# Nanobody substitutions at the sheet and loops of a lipocalin-like protein

The surface covered by this nanobody was a stretch of β-sheet and its adjoining loops on a lipocalin-like domain-containing protein from Ohtaekwangia. The strands presented tyrosines and aliphatic side chains among polar and charged ones, and the loops added proline, leucine and phenylalanine.

Target sequence: MRALPLLGFLLLFACAEKDLTDLQAAWKIDSVYNYYNGYGLMTYGSDPEIIYHFQPDGRLRMTLDKEFRYLFYELKQDTLTYTDNKSRIVEKFTVLSISDEQLALQKKKTPLFNEKRQDRYEIRYLSKVHED

Starting nanobody (VHH): QVQLQESGGGLVQPGGSLRLSCAASGSVLIVLMTGWYRQDPGKGRELVALILGDGNTDYAGSVKGRFTISRDNAKNTVYLEMSSLKPEDTAVYYCNAEYVLPHKITEDFWGQGTQVTVSS

Predicted complex (target, then binder):
């Protein structure tokens, strides 16, 4: 009676859902894709790693080698914004996906030539980190 | 720390040629792109030539056909061959490079600039 297509459809919605609860974890960058007008470059690995912890109180803690700094974050629909303590925008991403174990963030970049249209962006692929 | 050092600027007559160099030093990084910008006093910087990590190039319309950007990976150096120079090419020329850092964050690096003067 319950069709497999219906169940598969529900799973796809769950996997594509941008959920604040799933975001509120610790993350590390696994790879970054950089794109400019048909040129793409994927880079892998990280050493040293920055840990991004989206805390429930709206703070973003960034940790590198036991040193840390704080920003603030806000997720509105698929837009993730970082601000400093004076509410100035530091970063702005489109959330492409959030799941239990994976996060993909896209950042569009400003054009380089004033007189030309340019498609320029990066995508950060992150995985969850288990912290104390 | 990555540092970029420009050289090769100078005074040249209209129709002349110059070769600018941008040598990179510091930690080994993945090069995303390198570009040459120019700036007149009191104006913003203008990108005139770009070379991507894969070697593809692009140019501002005002220099296309006269300027050629190239890279020597063995020397970590990017060149701008400038020919058929005009007085309007007079500017300070800056090298800029975008690198992927060990933290997976891209960052721009700038040289100090080299003066190009085209006058009779």
């Amino acid at each position: 009676m319950r069709a497999l297509p219906l169940l598969g459809f529900l799973l796809l919605f769950a996997c594509a859902e941008k959920d604040l609860t799933d975001l509120q974890a610790a993350w590390k960058i696994d790879s970054v894709y950089n794109y400019y007008n048909g040129y793409g470059l994927m880079t892998y690995g990280s050493d040293p790693e920055i840990i991004y912890h989206f805390q429930p109180d709206g703070r973003l803690r960034m940790t590198l080698d036991k040193e840390f700094r704080y920003l603030f974050y806000e997720l509105k629909q698929d837009t993730l914004t970082y601000t400093d303590n004076k509410s100035r925008i530091v970063e702005k991403f489109t959330v492409l996906s959030i799941s239990d174990e994976q996060l993909a963030l896209q950042k569009k970049k400003t054009p380089l030539f004033n007189e030309k249209r340019q498609d320029r962006y990066e995508i950060r692929y992150l995985s969850k980190v288990h912290e104390d | 720390q990555v540092q970029l050092q420009e050289s090769g600027g100078g005074l040249v007559q209209p129709g002349g040629s110059l070769r600018l160099s941008c040598a990179a030093s510091g930690s080994v990084l993945i090069v995303l792109m390198t570009g040459w910008y120019r700036q007149d006093p009191g104006k913003g910087r203008e990108l005139v030539a770009l070379i991507l990590g894969d070697g593809n190039t692009d140019y501002a319309g005002s220099v296309k056909g006269r300027f050629t950007i190239s890279r020597d990976n063995a020397k970590n150096t990017v060149y701008l061959e400038m020919s058929s120079l005009k007085p309007e090419d007079t500017a300070v020329y800056y090298c800029n490079a975008e690198y992927v850092l060990p933290h997976k964050i891209t960052e721009d690096f700038w040289g100090q600039g080299t003066q190009v003067t085209v006058s009779s």

Residues are numbered sequentially along each chain, not by an antibody scheme. In the starting model, CDR1 lay against target N34, Y36, L41 and T43, CDR2 met Y36, Y39 and L112, and the framework covered L112 and F113. CDR3 reached target I29, I50 and L64, while its E98 formed salt bridges with target K109 and R120. All structures and binding effects described here came from computation rather than experiment. Each mutant was made from the best design so far and compared with it.

## 1. L52Y

Binder L52, in CDR2, rested against target Y36 and Y39, and L52Y replaced it with another tyrosine. The predicted effect was negative, and leucine stayed. The mutant could not be placed reliably on the target, so its contacts were unknown. A rigid ring may have fitted less easily than leucine beside the target's tyrosines.

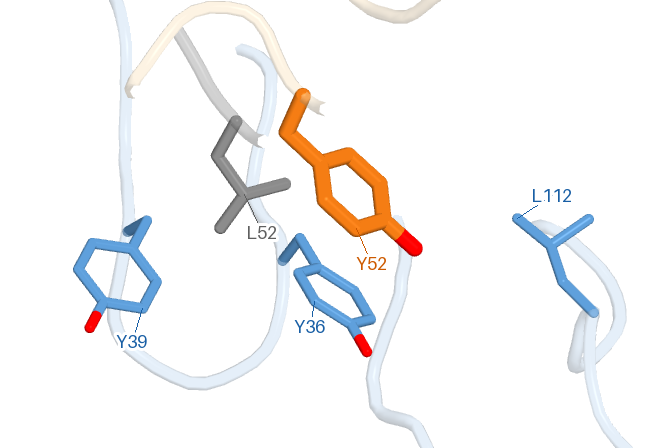
L52Y near target Y36, Y39 and L112, with the old side chain gray, the new one orange and target residues blue. Dashes in these pictures mark polar contacts in a single prediction; a bond that most other predictions lack is treated as absent in the text.

## 2. H103T

H103T put threonine in place of a CDR3 histidine that touched target I50 and L64. Predicted affinity increased greatly, and the substitution was carried forward. Threonine kept target I50 and exchanged L64 for P48, while binder L29, I30 and V100 gained contacts with target T43, L41 and V32, respectively. The compact, β-branched residue probably let the binder settle more closely against the sheet.

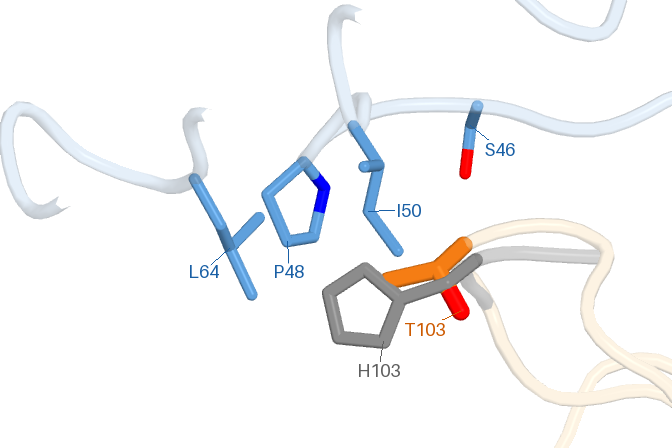
H103T beside target S46, P48, I50 and L64.

## 3. I105L

Binder I105, also in CDR3, leaned on target I50, and I105L moved its branch point one carbon outward. The predicted effect was positive, so leucine joined T103 in the best design so far.

The new side chain reached target I29 and R124. Binder L32 picked up target L41 and binder K104 picked up target V32, although the contacts that binder L29, I30 and V100 had just gained were lost. With size and hydrophobicity nearly unchanged, shape was the likely advantage.

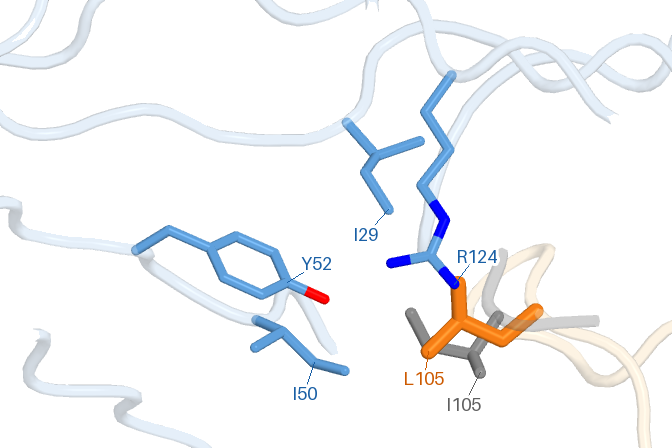
I105L among target I29, I50, Y52 and R124.

## 4. T103L

T103L exchanged the CDR3 threonine lying against target P48 and I50 for a larger, purely nonpolar leucine. Predicted affinity decreased sharply, and threonine was retained. No dependable binding geometry emerged, so contacts could not explain the loss, but hydrophobicity alone seemed insufficient here.

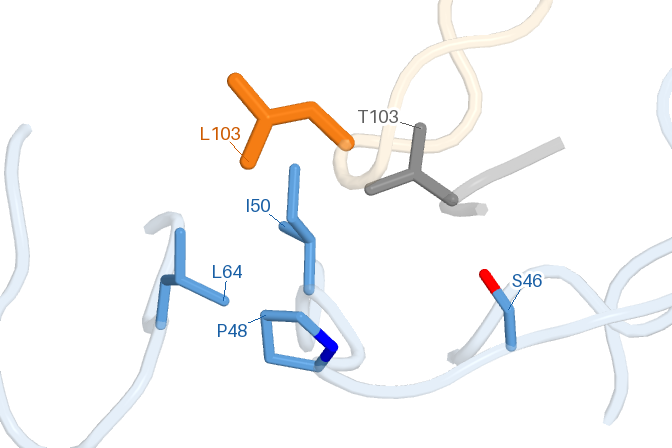
T103L with target S46, P48, I50 and L64.

## 5. T103N

The same threonine, in contact with target P48 and I50, became asparagine in T103N. The predicted effect was negative, and the mutant was set aside.

Asparagine only grazed target S46 and D47, and the binder shifted. Its M33, L47 and L50 left target L112, while its Y37 moved onto target L112 and F113. Together with histidine and leucine, this suggested that the site suited threonine's short, branched shape, which offers a methyl group close to the backbone.

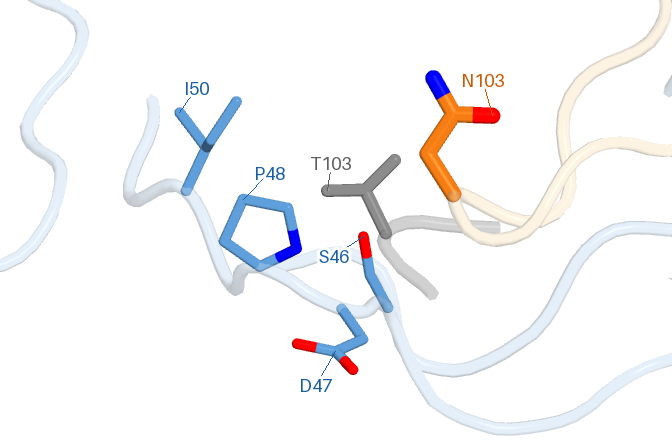
T103N next to target S46, D47, P48 and I50.

## 6. K104G

Binder K104 lay along target V32, Y44, G45 and S46, and K104G removed this CDR3 side chain altogether. The result was a large decrease in predicted affinity, so glycine was not kept.

Only faint contact remained at this position. Farther away, binder M33 lost target L112, and target K116 lost both its salt bridge with binder D58 and its hydrogen bond with the backbone of binder Y59. Lysine's methylene groups had probably supplied useful packing, and glycine may also have loosened the loop.

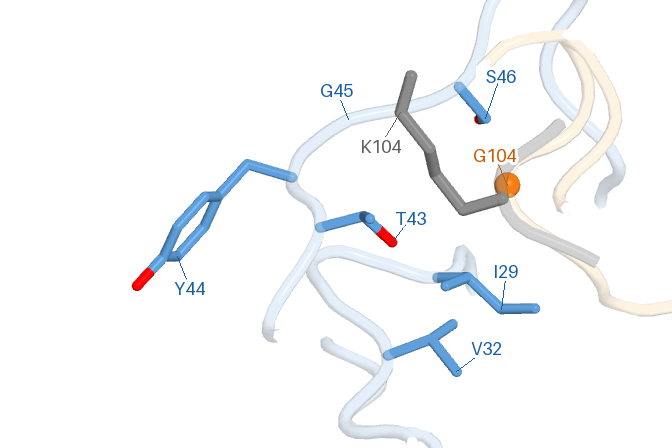
K104G alongside target V32, T43, Y44, G45 and S46.

## 7. T106H

T106H introduced an imidazole ring where a CDR3 threonine lightly brushed target N34, K109 and E122. The predicted effect was strongly negative, and T106 remained.

Histidine found no lasting partner. Binder D58 lost its salt bridge to target K116 and came near the like-charged target E115, while binder K104 left target V32. Despite its light contacts, threonine apparently occupied a place that could not take a ring without disturbing other parts of the interface.

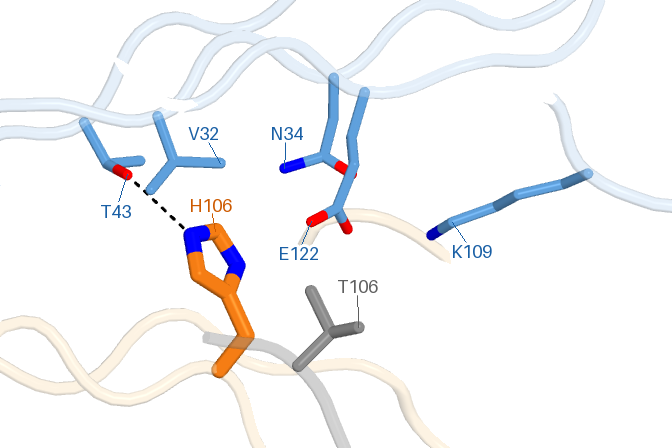
T106H near target V32, N34, T43, K109 and E122.

## 8. L52W

In L52W, tryptophan replaced the CDR2 leucine that touched target Y36 and Y39. Predicted affinity decreased substantially, leaving leucine in place.

The indole reached target Y36, L112 and R120 but gave up Y39. Binder L50 also lost target Y36, and binder L32 lost target L41. Since tyrosine had fared poorly too, aromatic bulk probably disrupted more packing here than it added.

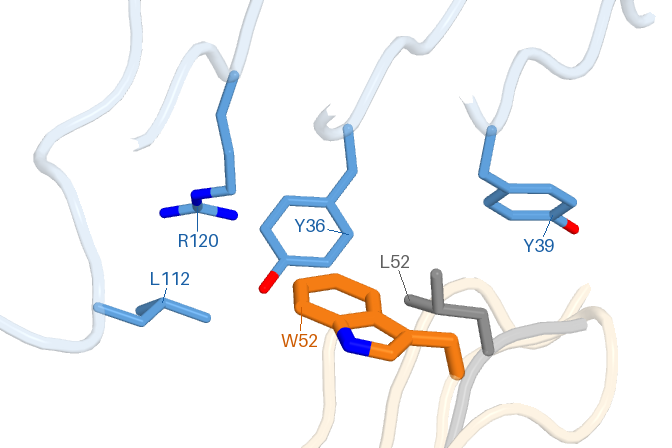
L52W among target Y36, Y39, L112 and R120.

## 9. M33V

Binder M33, in CDR1, spanned target Y36 and L112, and M33V shortened it to a β-branched valine. This had a large negative predicted effect and was not carried forward. Valine held target Y36 but no longer reached L112, and binder A60 lost target F113. Methionine's length and flexibility seemed to matter more than the contacts gained elsewhere, which included a hydrogen bond from binder K104 to the backbone of target Y44.

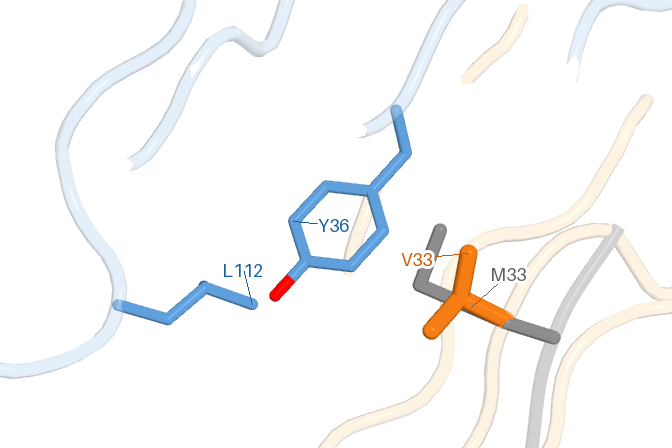
M33V beside target Y36 and L112.

## 10. L50M

L50M placed an unbranched methionine where a CDR2 leucine met target Y36, L112 and F113. Predicted affinity decreased steeply, and leucine was kept. Methionine still touched target Y36 and F113 but missed L112, and binder T103 came away from target I50. Leucine's forked end probably filled this hydrophobic junction better, with less flexibility to surrender on binding.

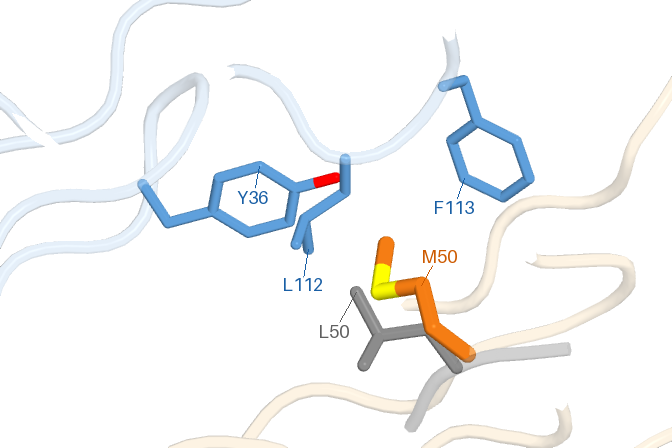
L50M with target Y36, L112 and F113.

## 11. L32S

Binder L32, in CDR1, covered target N34 and L41, and L32S made it small and polar. The predicted effect was strongly negative, so the best design so far stood. Serine made only glancing contact with those residues, and neighbouring binder M33 lost target L112. The hydroxyl presumably could not compensate for the missing nonpolar surface.

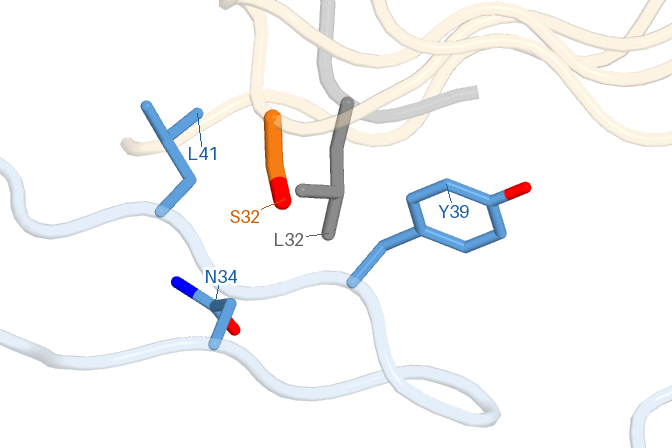
L32S near target N34, Y39 and L41.

## 12. P102Y

P102Y replaced a CDR3 proline whose backbone was hydrogen bonded to the backbone of target D47. Predicted affinity decreased, and proline stayed. Tyrosine lay against target P48, but the hydrogen bond disappeared and binder L105 lost target I29. Proline's restricted backbone may have held the loop in a shape that supported both interactions.

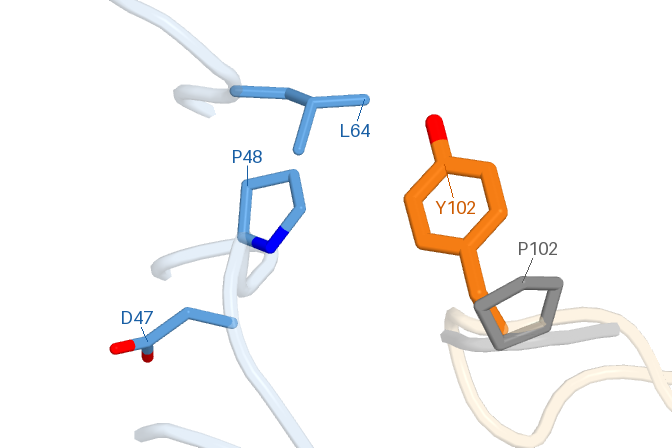
P102Y next to target D47, P48 and L64.

## 13. K104L

K104L put a neutral, branched leucine in place of the CDR3 lysine running along target V32, Y44, G45 and S46. Predicted affinity increased, and L104 was carried forward with T103 and L105.

Leucine kept those contacts and added target I29, D30, S31 and T43. Binder L29 regained target T43, and framework Y37 settled on target L112 and F113 as binder M33, L47 and L50 left L112. Lysine had formed no salt bridge here, and the order of leucine over lysine over glycine suggested that nonpolar packing was what counted.

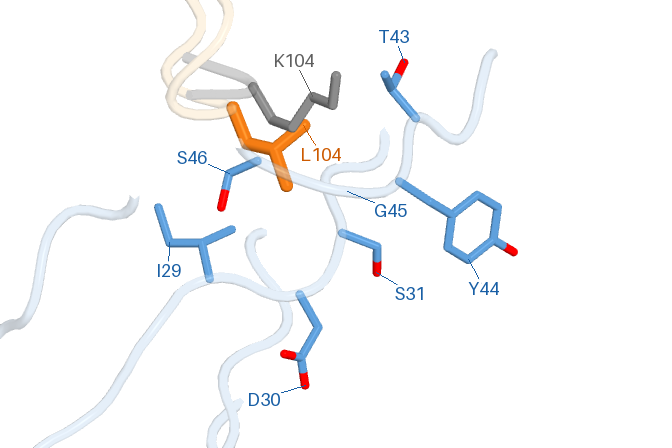
K104L against target I29, D30, S31, T43, Y44, G45 and S46.

## 14. T106L

In the best design so far, binder T106 now rested on target N34 and hydrogen bonded to it. T106L replaced it with leucine. The predicted effect was large and negative, and threonine was retained.

Leucine made no persistent contact, and the binder shifted, taking its L29 off target T43 and its Y37 off target L112 and F113. As with histidine, a larger side chain lacking the hydroxyl seemed poorly matched to this polar patch.

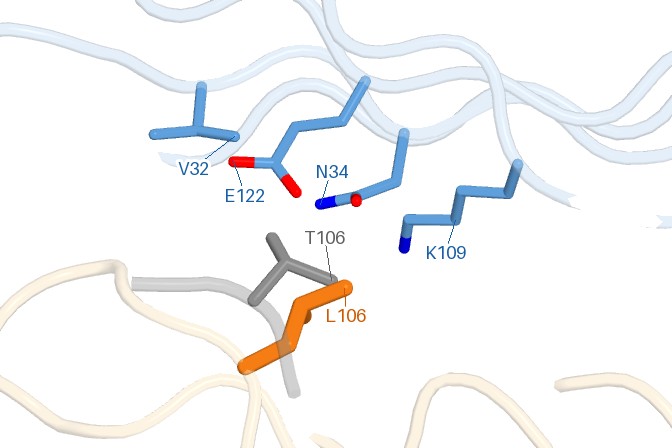
T106L near target V32, N34, K109 and E122.

## 15. L105W

Binder L105 lay against target I50 at this stage, and L105W enlarged it to tryptophan. Predicted affinity decreased greatly, so leucine remained.

Tryptophan kept target I50 and added a hydrogen bond to target Y52. In the framework, however, although L47 regained target L112, Y37 lost target L112 and F113, and R45 lost its backbone hydrogen bond with target N114. Accommodating the indole probably cost more at this distant contact than the new bond returned.

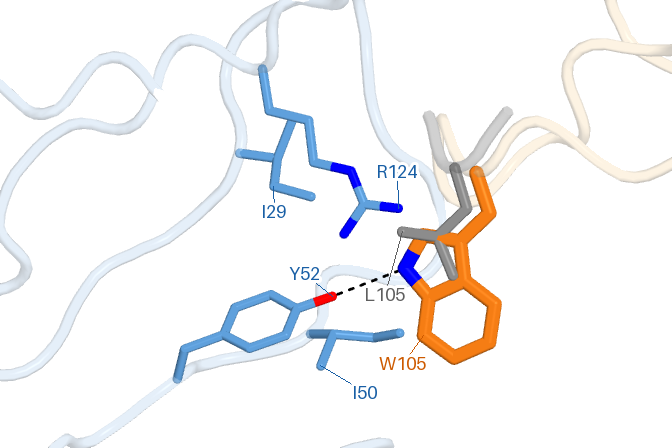
L105W among target I29, I50, Y52 and R124.

## 16. G53K

G53K added a long, charged side chain to a CDR2 glycine that only skimmed target Y39. The predicted effect was strongly negative, and glycine was kept. Lysine formed a salt bridge with target D47, but with the binder in a different orientation. The earlier arrangement may have needed glycine's small size or backbone freedom.

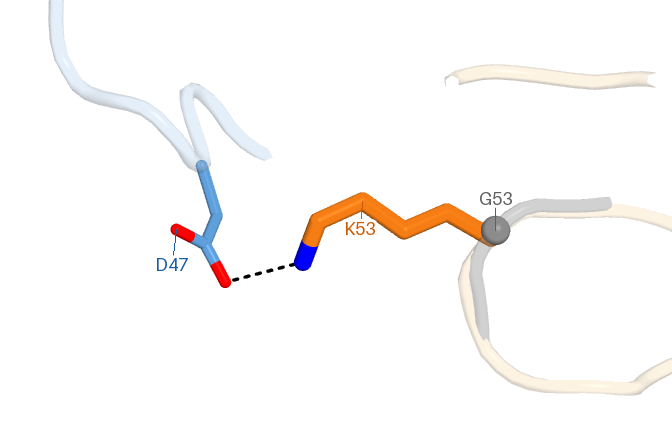
G53K with target D47, the old binder superimposed on the new pose.

## The best design and what the target favored

The best design overall was H103T+I105L+K104L, with predicted affinity far above that of the start and a confidently modelled interface.

Its sequence: QVQLQESGGGLVQPGGSLRLSCAASGSVLIVLMTGWYRQDPGKGRELVALILGDGNTDYAGSVKGRFTISRDNAKNTVYLEMSSLKPEDTAVYYCNAEYVLPTLLTEDFWGQGTQVTVSS

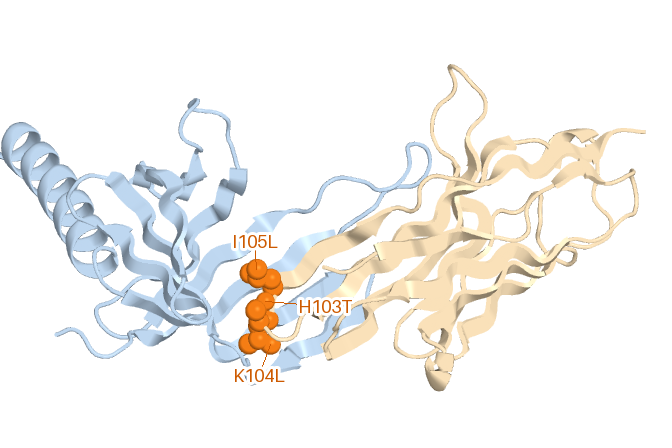
The whole complex, with the target pale blue, the binder pale orange and the side chains of H103T+I105L+K104L as orange spheres.

In CDR3, the predictions favored closely fitting side chains of modest size: threonine at 103 against target P48 and I50, leucine at 104 across target I29 to V32 and T43 to S46, and leucine at 105 beside target I50. On either side, they favored proline at 102, bonded through its backbone to target D47, and a small hydroxyl-bearing threonine at 106 for target N34. Binder E98 still paired with target K109 and R120, although no substitution tested its contribution.

In CDR1 and CDR2, the predictions favored nonaromatic hydrophobic residues: L32 over target N34 and L41, and M33, L50 and L52 around target Y36, with glycine at 53. Framework Y37, L47 and R45, also untested, completed the modelled interface along the target loop from L112 to N114.

The predictions disfavored aromatic rings at binder positions 52, 102, 103, 105 and 106, leucine at 103 or 106, asparagine at 103, methionine at 50 and lysine at 53. They also disfavored cutting 32, 33 or 104 back to small residues. A new hydrogen bond or salt bridge did not raise predicted affinity when the rest of the interface was disturbed along with it.